# Annotated walk-through: a nanobody against cytochrome b562

The target is cytochrome b562 from Pasteurellaceae, shown here as a sequence that may be one domain of the protein: MTTLKSLFVASLLVASTSVLANPVSTAMKQMNSQLSTLTNAADSAAFEQSADAFLTASKSAQRNKPKDLNDAEYQDYQAGLQQVIDIVEQSKKLAAEGKLPEAKAALGQLDAIKKTYHKKYK

The starting binder is a nanobody, numbered sequentially along the chain as shown: QVQLVESGGGSVQAGGSLRLSCAASGKTDLISAVGWFRQAPGKEREGVAALRTGSGSTYYADSVKGRFTVSLDNAKNTVYLQMNSLKPEDTALYYCAAILFFFPKPLSEELYAYWGQGTQVTVSA

In silico complex, binder last:
């Protein structure tokens, strides 16, 4: 009686995309994910936790110079990210004060930054 | 959270035209630019055209200026790439991609957070 022992560890080799993760692209995806969580947060603690994750990602994006930008373009990129960071920090402060509706409303300032930058980079 | 689906690829004779579509869904309100990139066999992926969603400003690689036009239909969350006067050198897998928040250099691949799976364009001589 022959028994075939098949050791099948299906390690799903997710074809690890040996794609070196682009730190800017990775941070932008995380920022968008956390922004969705911020707008749907049920309480201030959840809001603050997502704000911290957003801020970690946005500061990471700010520190990583995209290869195709010259120094002046990079400085402007960093300034734009700083404006985003400042708004989310303001929103986090409001949530920490128990003002969740105001914290969510403050995120609306992100639209103004988008409009300002679109006009600047016509 | 953002999904991009390209369509409209196909085979065409040199001198012909194709229109590519990039339909966006999910949390699209923070998309600040949509770009088209292409990768020909054996070559690195390159930026082709881009559009800022707020201002409507457009950007083109030198190799496609005057032949390609990018446009946006806000109601459908769809960006189009009209490709005219196609050449065999335009043969590639075409991707659409999206930038969130900002905006510094619309043809810089590194800034693009979300990517479609691509649609093939083949231009025969």
């Amino acid at each position: 009686m022959t028994t075939l022992k098949s050791l099948f560890v299906a390690s799903l080799l997710v074809a690890s995309t040996s794609v070196l993760a682009n730190p800017v692209s990775t941070a932008m995806k995380q920022m968008n994910s956390q922004l969705s969580t911020l707008t749907n947060a049920a309480d201030s603690a959840a809001f603050e936790q997502s704000a911290d994750a957003f801020l970690t990602a946005s500061k990471s994006a700010q520190r990583n110079k995209p290869k195709d930008l010259n120094d002046a373009e990079y400085q402007d990129y960093q300034a734009g990210l700083q404006q985003v960071i400042d708004i989310v920090e303001q929103s986090k402060k409001l949530a920490a004060e128990g003002k969740l509706p105001e914290a969510k409303a403050a995120l609306g300032q992100l639209d103004a930054i988008k409009k300002t930058y679109h006009k600047k980079y016509k | 959270q953002v999904q991009l689906v390209e369509s409209g690829g196909g085979s065409v004779q040199a001198g012909g035209s194709l229109r590519l579509s990039c339909a966006a869904s999910g949390k699209t309100d923070l998309i600040s630019a949509v770009g088209w990139f292409r990768q020909a066999p054996g070559k690195e992926r390159e930026g082709v055209a881009a559009l800022r969603t707020g201002s409507g400003s457009t950007y083109y690689a030198d190799s496609v200026k005057g032949r390609f036009t990018v446009s946006l239909d806000n109601a459908k969350n769809t960006v189009y790439l009209q490709m005219n006067s196609l050449k065999p050198e335009d043969t590639a897998l075409y991707y659409c991609a999206a930038i969130l928040f900002f905006f510094p250099k619309p043809l810089s691949e590194e800034l693009y957070a979300y990517w479609g799976q691509g649609t093939q364009v083949t231009v025969s001589a």

Both the complexes and the verdicts on binding below were computed, by predicting structures and scoring their interfaces; nothing was measured.

## Arg52 and the CDR3 phenylalanines

The first mutant combined R52K + F101Y, one substitution in CDR2 and one in CDR3. With both made, binding to the target would probably be badly compromised. In the parent sequence, Arg52 packed against the target's His118 and Tyr121 and hydrogen-bonded to the backbone of Tyr121, while Phe101 sat among the target's Met31, Leu35 and Phe54. Neither new side chain could be placed with confidence. Tyrosine's added hydroxyl may have suited that greasy site poorly, but the pair was not separated, so neither substitution can be blamed.

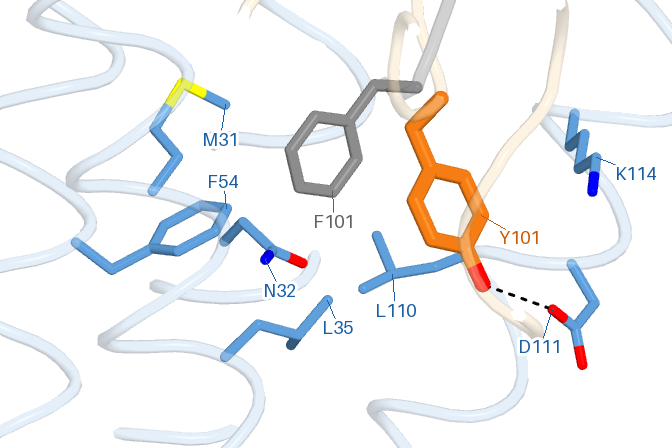
F101Y near the target's Met31, Leu35 and Phe54, with the old side chain in gray, the new one in orange and the target's residues in blue. Throughout, dashed lines are the polar contacts of just the one model drawn; some don't hold up in repeat predictions, and the text doesn't count them.

The next mutant carried F102V, in the middle of CDR3. Its interface score was likely about equal to that of the parent sequence, which was kept. Phe102 had packed on the target's Leu81; Val102 rested on Gly80 and Tyr117 instead. One modest nonpolar contact seems to have replaced another.

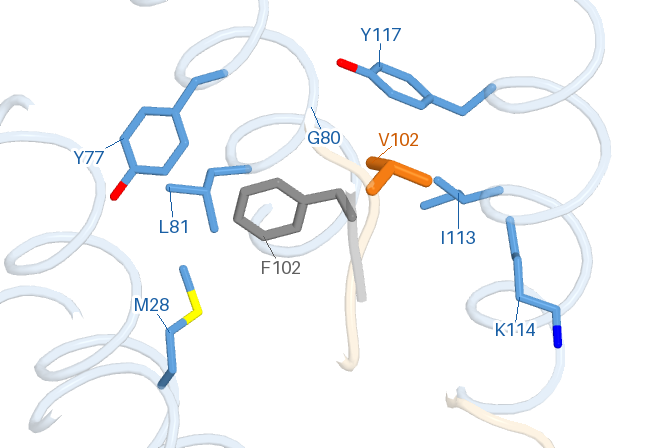
F102V beside the target's Gly80, Leu81 and Tyr117.

## Lys105 and Ser32

K105S shortened a CDR3 side chain and removed its charge. Once it was made, the binder was predicted to grip the target more loosely than the parent sequence did. Lys105 had packed on the target's Asp68 and Leu69 and hydrogen-bonded to the backbone of Asp68. Ser105 only grazed Leu69, probably because it is too short to do more. A new hydrogen bond from the binder's Ser108 to Asp68 did not make up the difference.

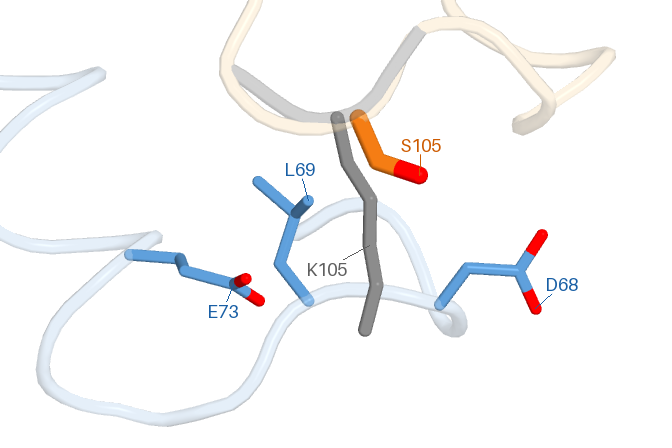
K105S near the target's Asp68, Leu69 and Glu73.

S32K placed a long, positively charged side chain in CDR1. Binding would probably be badly compromised by it. The backbone of Ser32 had hydrogen-bonded to the target's His118, whereas Lys32 had no reliable predicted placement. The contacts do not explain why, and Ser32 stayed.

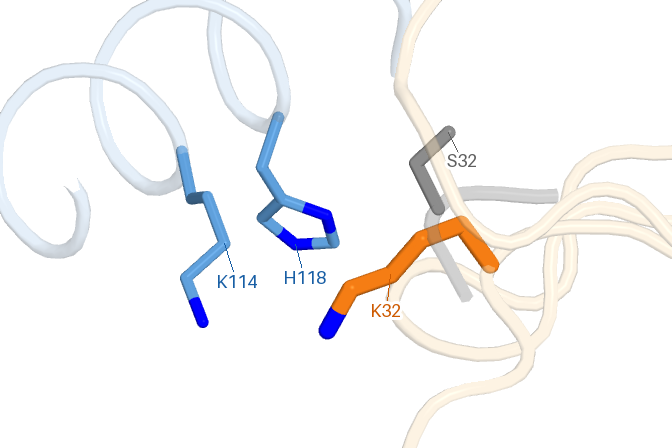
S32K near the target's Lys114 and His118.

## The end of CDR3 and the CDR1–CDR2 edge

A113G trimmed a small side chain near the end of CDR3. The mutant's interface score was likely better than that of the parent sequence, so Gly113 was carried forward. Ala113 had made only glancing contact with the target's Ser25, Met28 and Lys29. The backbone of Gly113 hydrogen-bonded to the target's Asn32, perhaps because losing the methyl group allowed a closer approach. Nearby, the side chain of the binder's Glu110 gained a hydrogen bond to the target's Asn22, and that of Tyr114 now bonded to Asn32's backbone rather than its side chain.

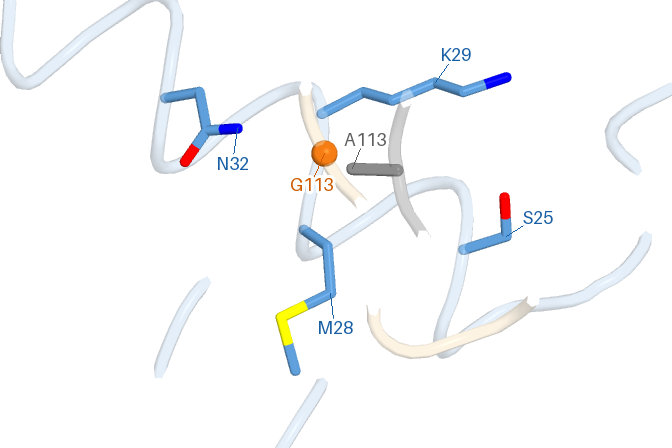
A113G beside the target's Met28, Lys29 and Asn32.

S32K + S57R then added two positive charges, in CDR1 and CDR2, to the Gly113 parent. This mutant was predicted to hold the target far more loosely than the parent sequence did. Ser32 had only brushed the target's Lys114, and Ser57 had no steady contact. Neither replacement settled into a dependable position, and the pair alone does not show which substitution mattered.

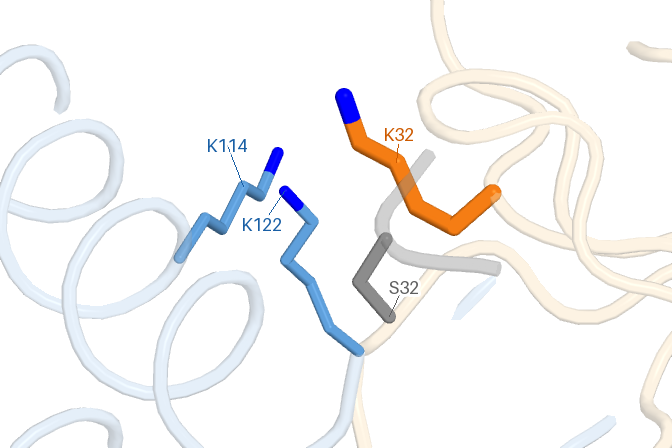
S32K, made together with S57R, near the target's Lys114 and Lys122.

The same parent was next given S32K alone. Binding would probably be badly compromised here too. Lys32 again lacked a trustworthy placement, so the lysine was predicted to be harmful in this background even without Arg57. As before, the contacts offer no clear reason.

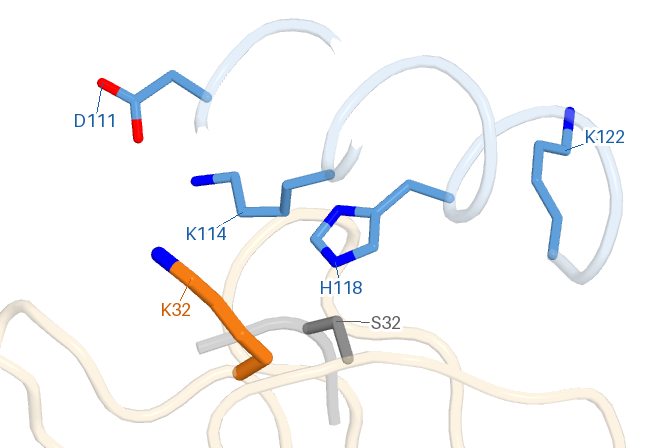
S32K near the target's Asp111, Lys114 and His118.

## The start of CDR3 and position 32

I99S + L100N replaced two greasy residues at the start of CDR3 with polar ones. The mutant's interface score was likely better than that of the parent sequence, and both substitutions were carried forward. Ile99 had made no steady contact, and Ser99 merely touched the target's Asn32. Leu100 had packed on Asn32; Asn100 kept that packing, added Leu35, and formed hydrogen bonds to Asn32 through both its backbone and its side chain. A polar residue plausibly suits polar Asn32 better, although the two substitutions were never tested apart. The binder's Gln1 also gained contacts with the target's Ser33.

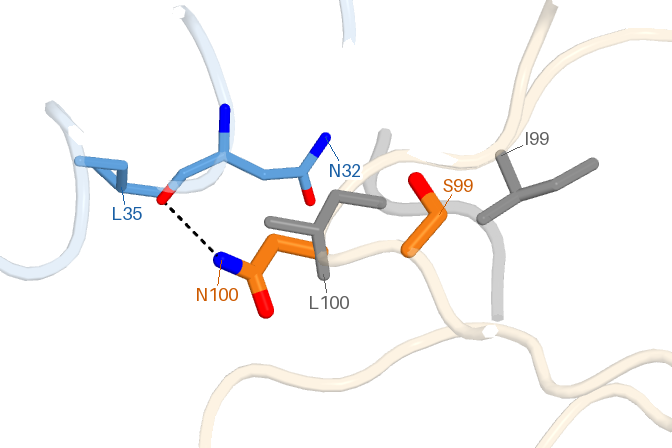
L100N and I99S beside the target's Asn32 and Leu35.

S32K was then made once more, now with Ser99, Asn100 and Gly113 in place. This time the binder was predicted to grip the target more tightly than the parent sequence did, and Lys32 was carried forward. Ser32 had barely met the target's Lys114, while Lys32 formed a salt bridge with Asp111. Pairing opposite charges is a likely source of the gain. Why the lysine could be placed only in this background is not clear from the contacts.

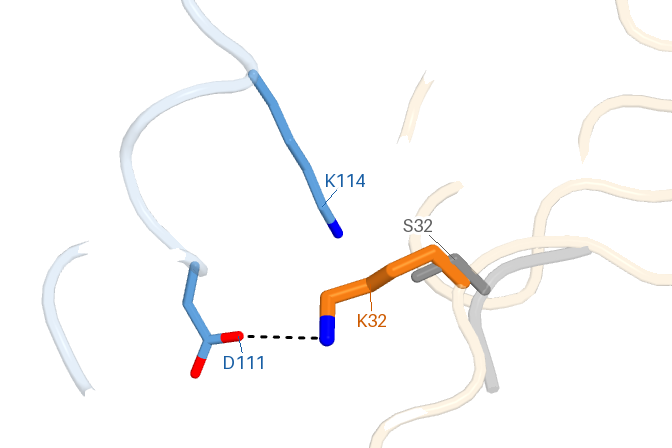
S32K near the target's Asp111 and Lys114.

## CDR2 and the middle of CDR3

R52Y exchanged a charged CDR2 side chain for an aromatic one. Binding would probably be untouched, and Arg52 was kept. By this stage Arg52 only skimmed the target's Lys122; Tyr52 packed on His118 instead. That single new contact apparently counted for little.

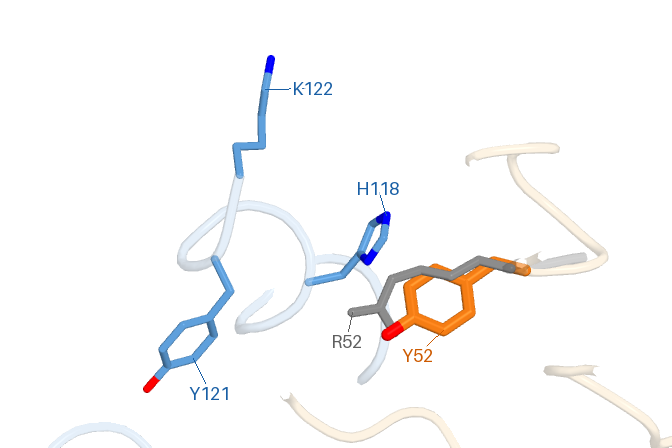
R52Y near the target's His118, Tyr121 and Lys122.

F102V, already tried on the starting binder, was repeated on the improved parent. Its interface score was now likely far worse than that of the parent sequence. Phe102 had come to pack on the target's Lys114, Tyr117 and His118, and Val102 could not be confidently positioned. The smaller, nonaromatic side chain probably cannot fill the space that phenylalanine occupied in this newer interface.

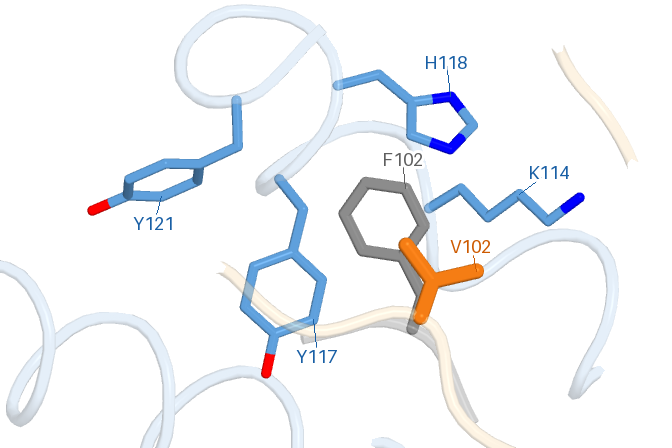
F102V, laid onto the parent's pose, near the target's Lys114, Tyr117 and His118.

P104Y put a large aromatic residue in place of a compact proline. The mutant was predicted to grip the target more loosely than the parent sequence did. Pro104 had packed on the target's Tyr77, Tyr117 and Tyr121. Tyr104 kept the last two and gained a backbone hydrogen bond to Tyr117, but lost Tyr77, and the binder's Leu111 lost its packing on Pro66. The added bulk may have disturbed the fit.

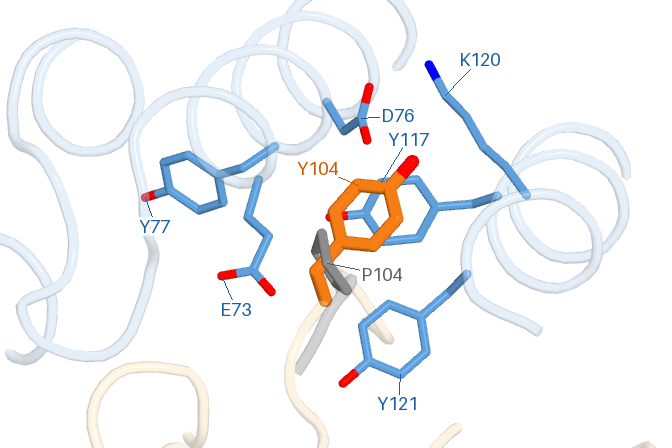
P104Y among the target's Tyr77, Tyr117 and Tyr121.

L111F + G113A enlarged one CDR3 side chain and restored the original alanine at another position. Binding would probably be badly compromised. Leu111 had packed on the target's Pro66 and Tyr77, but Phe111 kept only Pro66. Ala113 no longer touched Asn32, the whole pose shifted, and Gln1 lost its contacts with Ser33. The extra bulk may have forced the shift, though the two effects cannot be separated.

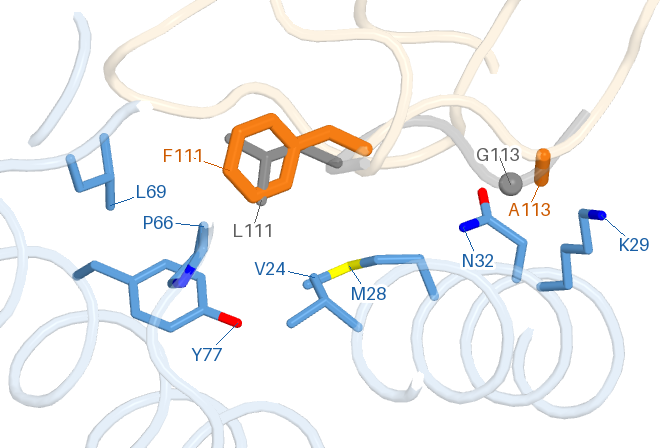
L111F and G113A near the target's Asn32, Pro66 and Tyr77.

F102L + Y114I replaced two aromatic CDR3 residues with aliphatic ones. The mutant's interface score was likely far worse than that of the parent sequence. Besides Phe102's contacts, the parent had Tyr114 packing on the target's Asn32 and hydrogen-bonding to its backbone and to Ser36. Neither new residue had a reliable placement. Isoleucine cannot make tyrosine's side-chain hydrogen bonds, but the share of each substitution remains unknown.

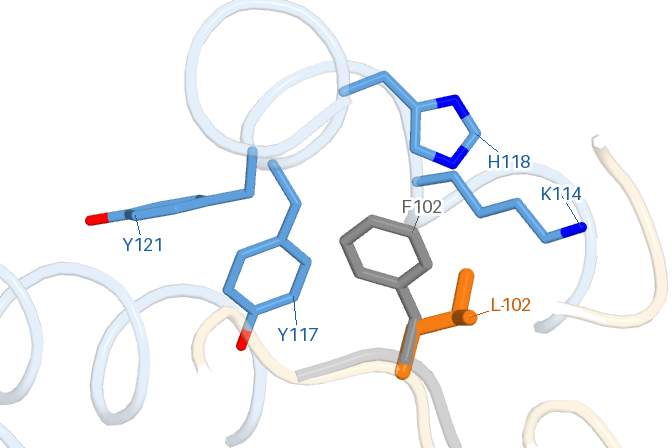
F102L, laid onto the parent's pose, near the target's Lys114, Tyr117 and His118.

## CDR1 at position 32

K32W swapped the CDR1 lysine for a large aromatic residue. Once it was made, the binder was predicted to grip the target far more loosely than the parent sequence did. The salt bridge to the target's Asp111 disappeared, and Trp32 packed on Ile113 and Lys114 instead. Contacts from Gln1 to Ser33 and from the binder's Lys27 to Ser36 were lost as well. Losing the charge pairing probably contributed.

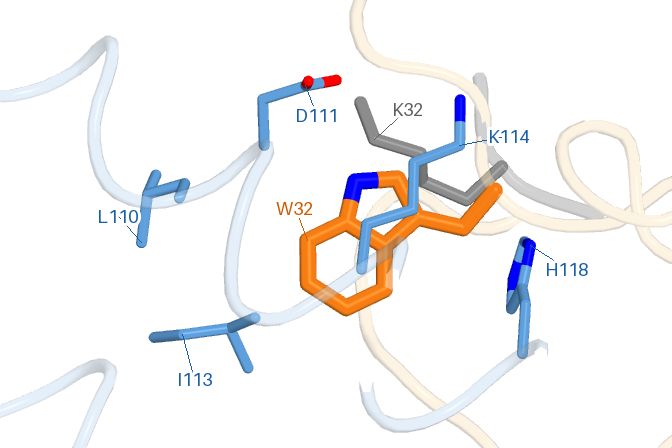
K32W near the target's Asp111, Ile113 and Lys114.

K32N kept position 32 polar but made it shorter and uncharged. Binding would probably be compromised, though less severely than with tryptophan. Asn32 of the binder packed on the target's Lys114 but formed no salt bridge with Asp111, and Pro104 lost its contact with Tyr77. Polarity alone seems not to replace the positive charge.

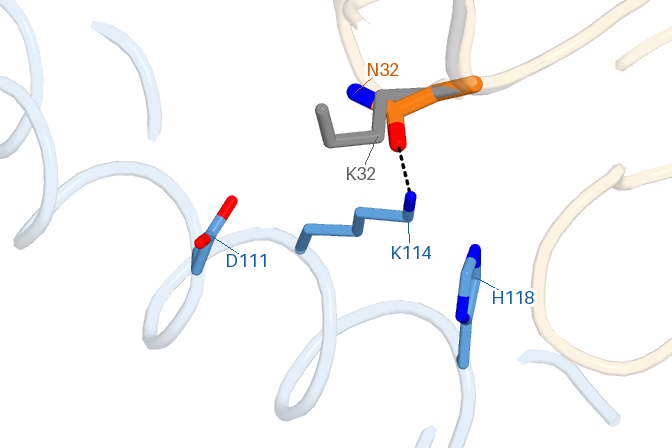
K32N near the target's Asp111 and Lys114.

## The complete interface

The best design overall was therefore the parent carrying A113G, I99S, L100N and S32K, predicted to bind far better than the starting binder: QVQLVESGGGSVQAGGSLRLSCAASGKTDLIKAVGWFRQAPGKEREGVAALRTGSGSTYYADSVKGRFTVSLDNAKNTVYLQMNSLKPEDTALYYCAASNFFFPKPLSEELYGYWGQGTQVTVSA

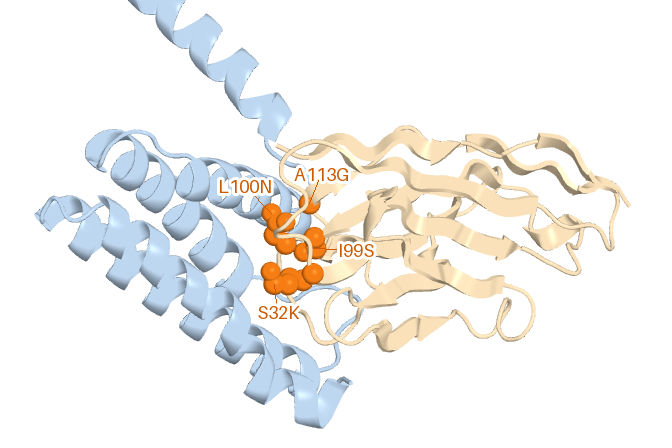
The whole final complex, with the target in pale blue, the binder in pale orange and the side chains that differ from the start as orange spheres.

## What this target wants from a binder

The predictions favor a positive charge at position 32, facing the target's Asp111. Lysine helped only once Ser99 and Asn100 were present, so the advice depends on that background; there, tryptophan and asparagine both fared worse.

Around the target's Asn32, they favor polar residues at the start of CDR3 and glycine at 113. The credit for Ser99 and Asn100 remains shared. Tyr114 also bonds here, but was changed only alongside Phe102.

In the middle of CDR3, they favor keeping Phe102 against Lys114, Tyr117 and His118. Valine was tolerated at first but not in the improved interface. Compact Pro104 was preferred to tyrosine beside the target's tyrosines, and Lys105 to serine near Asp68, Leu69 and Glu73. Phe101 fills the greasy site formed by Met31, Leu35 and Phe54; its tyrosine variant was tested only with R52K, so that lesson is tentative. Leu111 likewise was changed only in a pair.

Position 52 looks more forgiving, since tyrosine matched arginine in the later interface. What the predictions advise against is losing the charge at 32, shrinking Phe102 or Lys105, and adding bulk at 104. They also caution against assuming that a substitution will behave the same way once its neighbors have changed.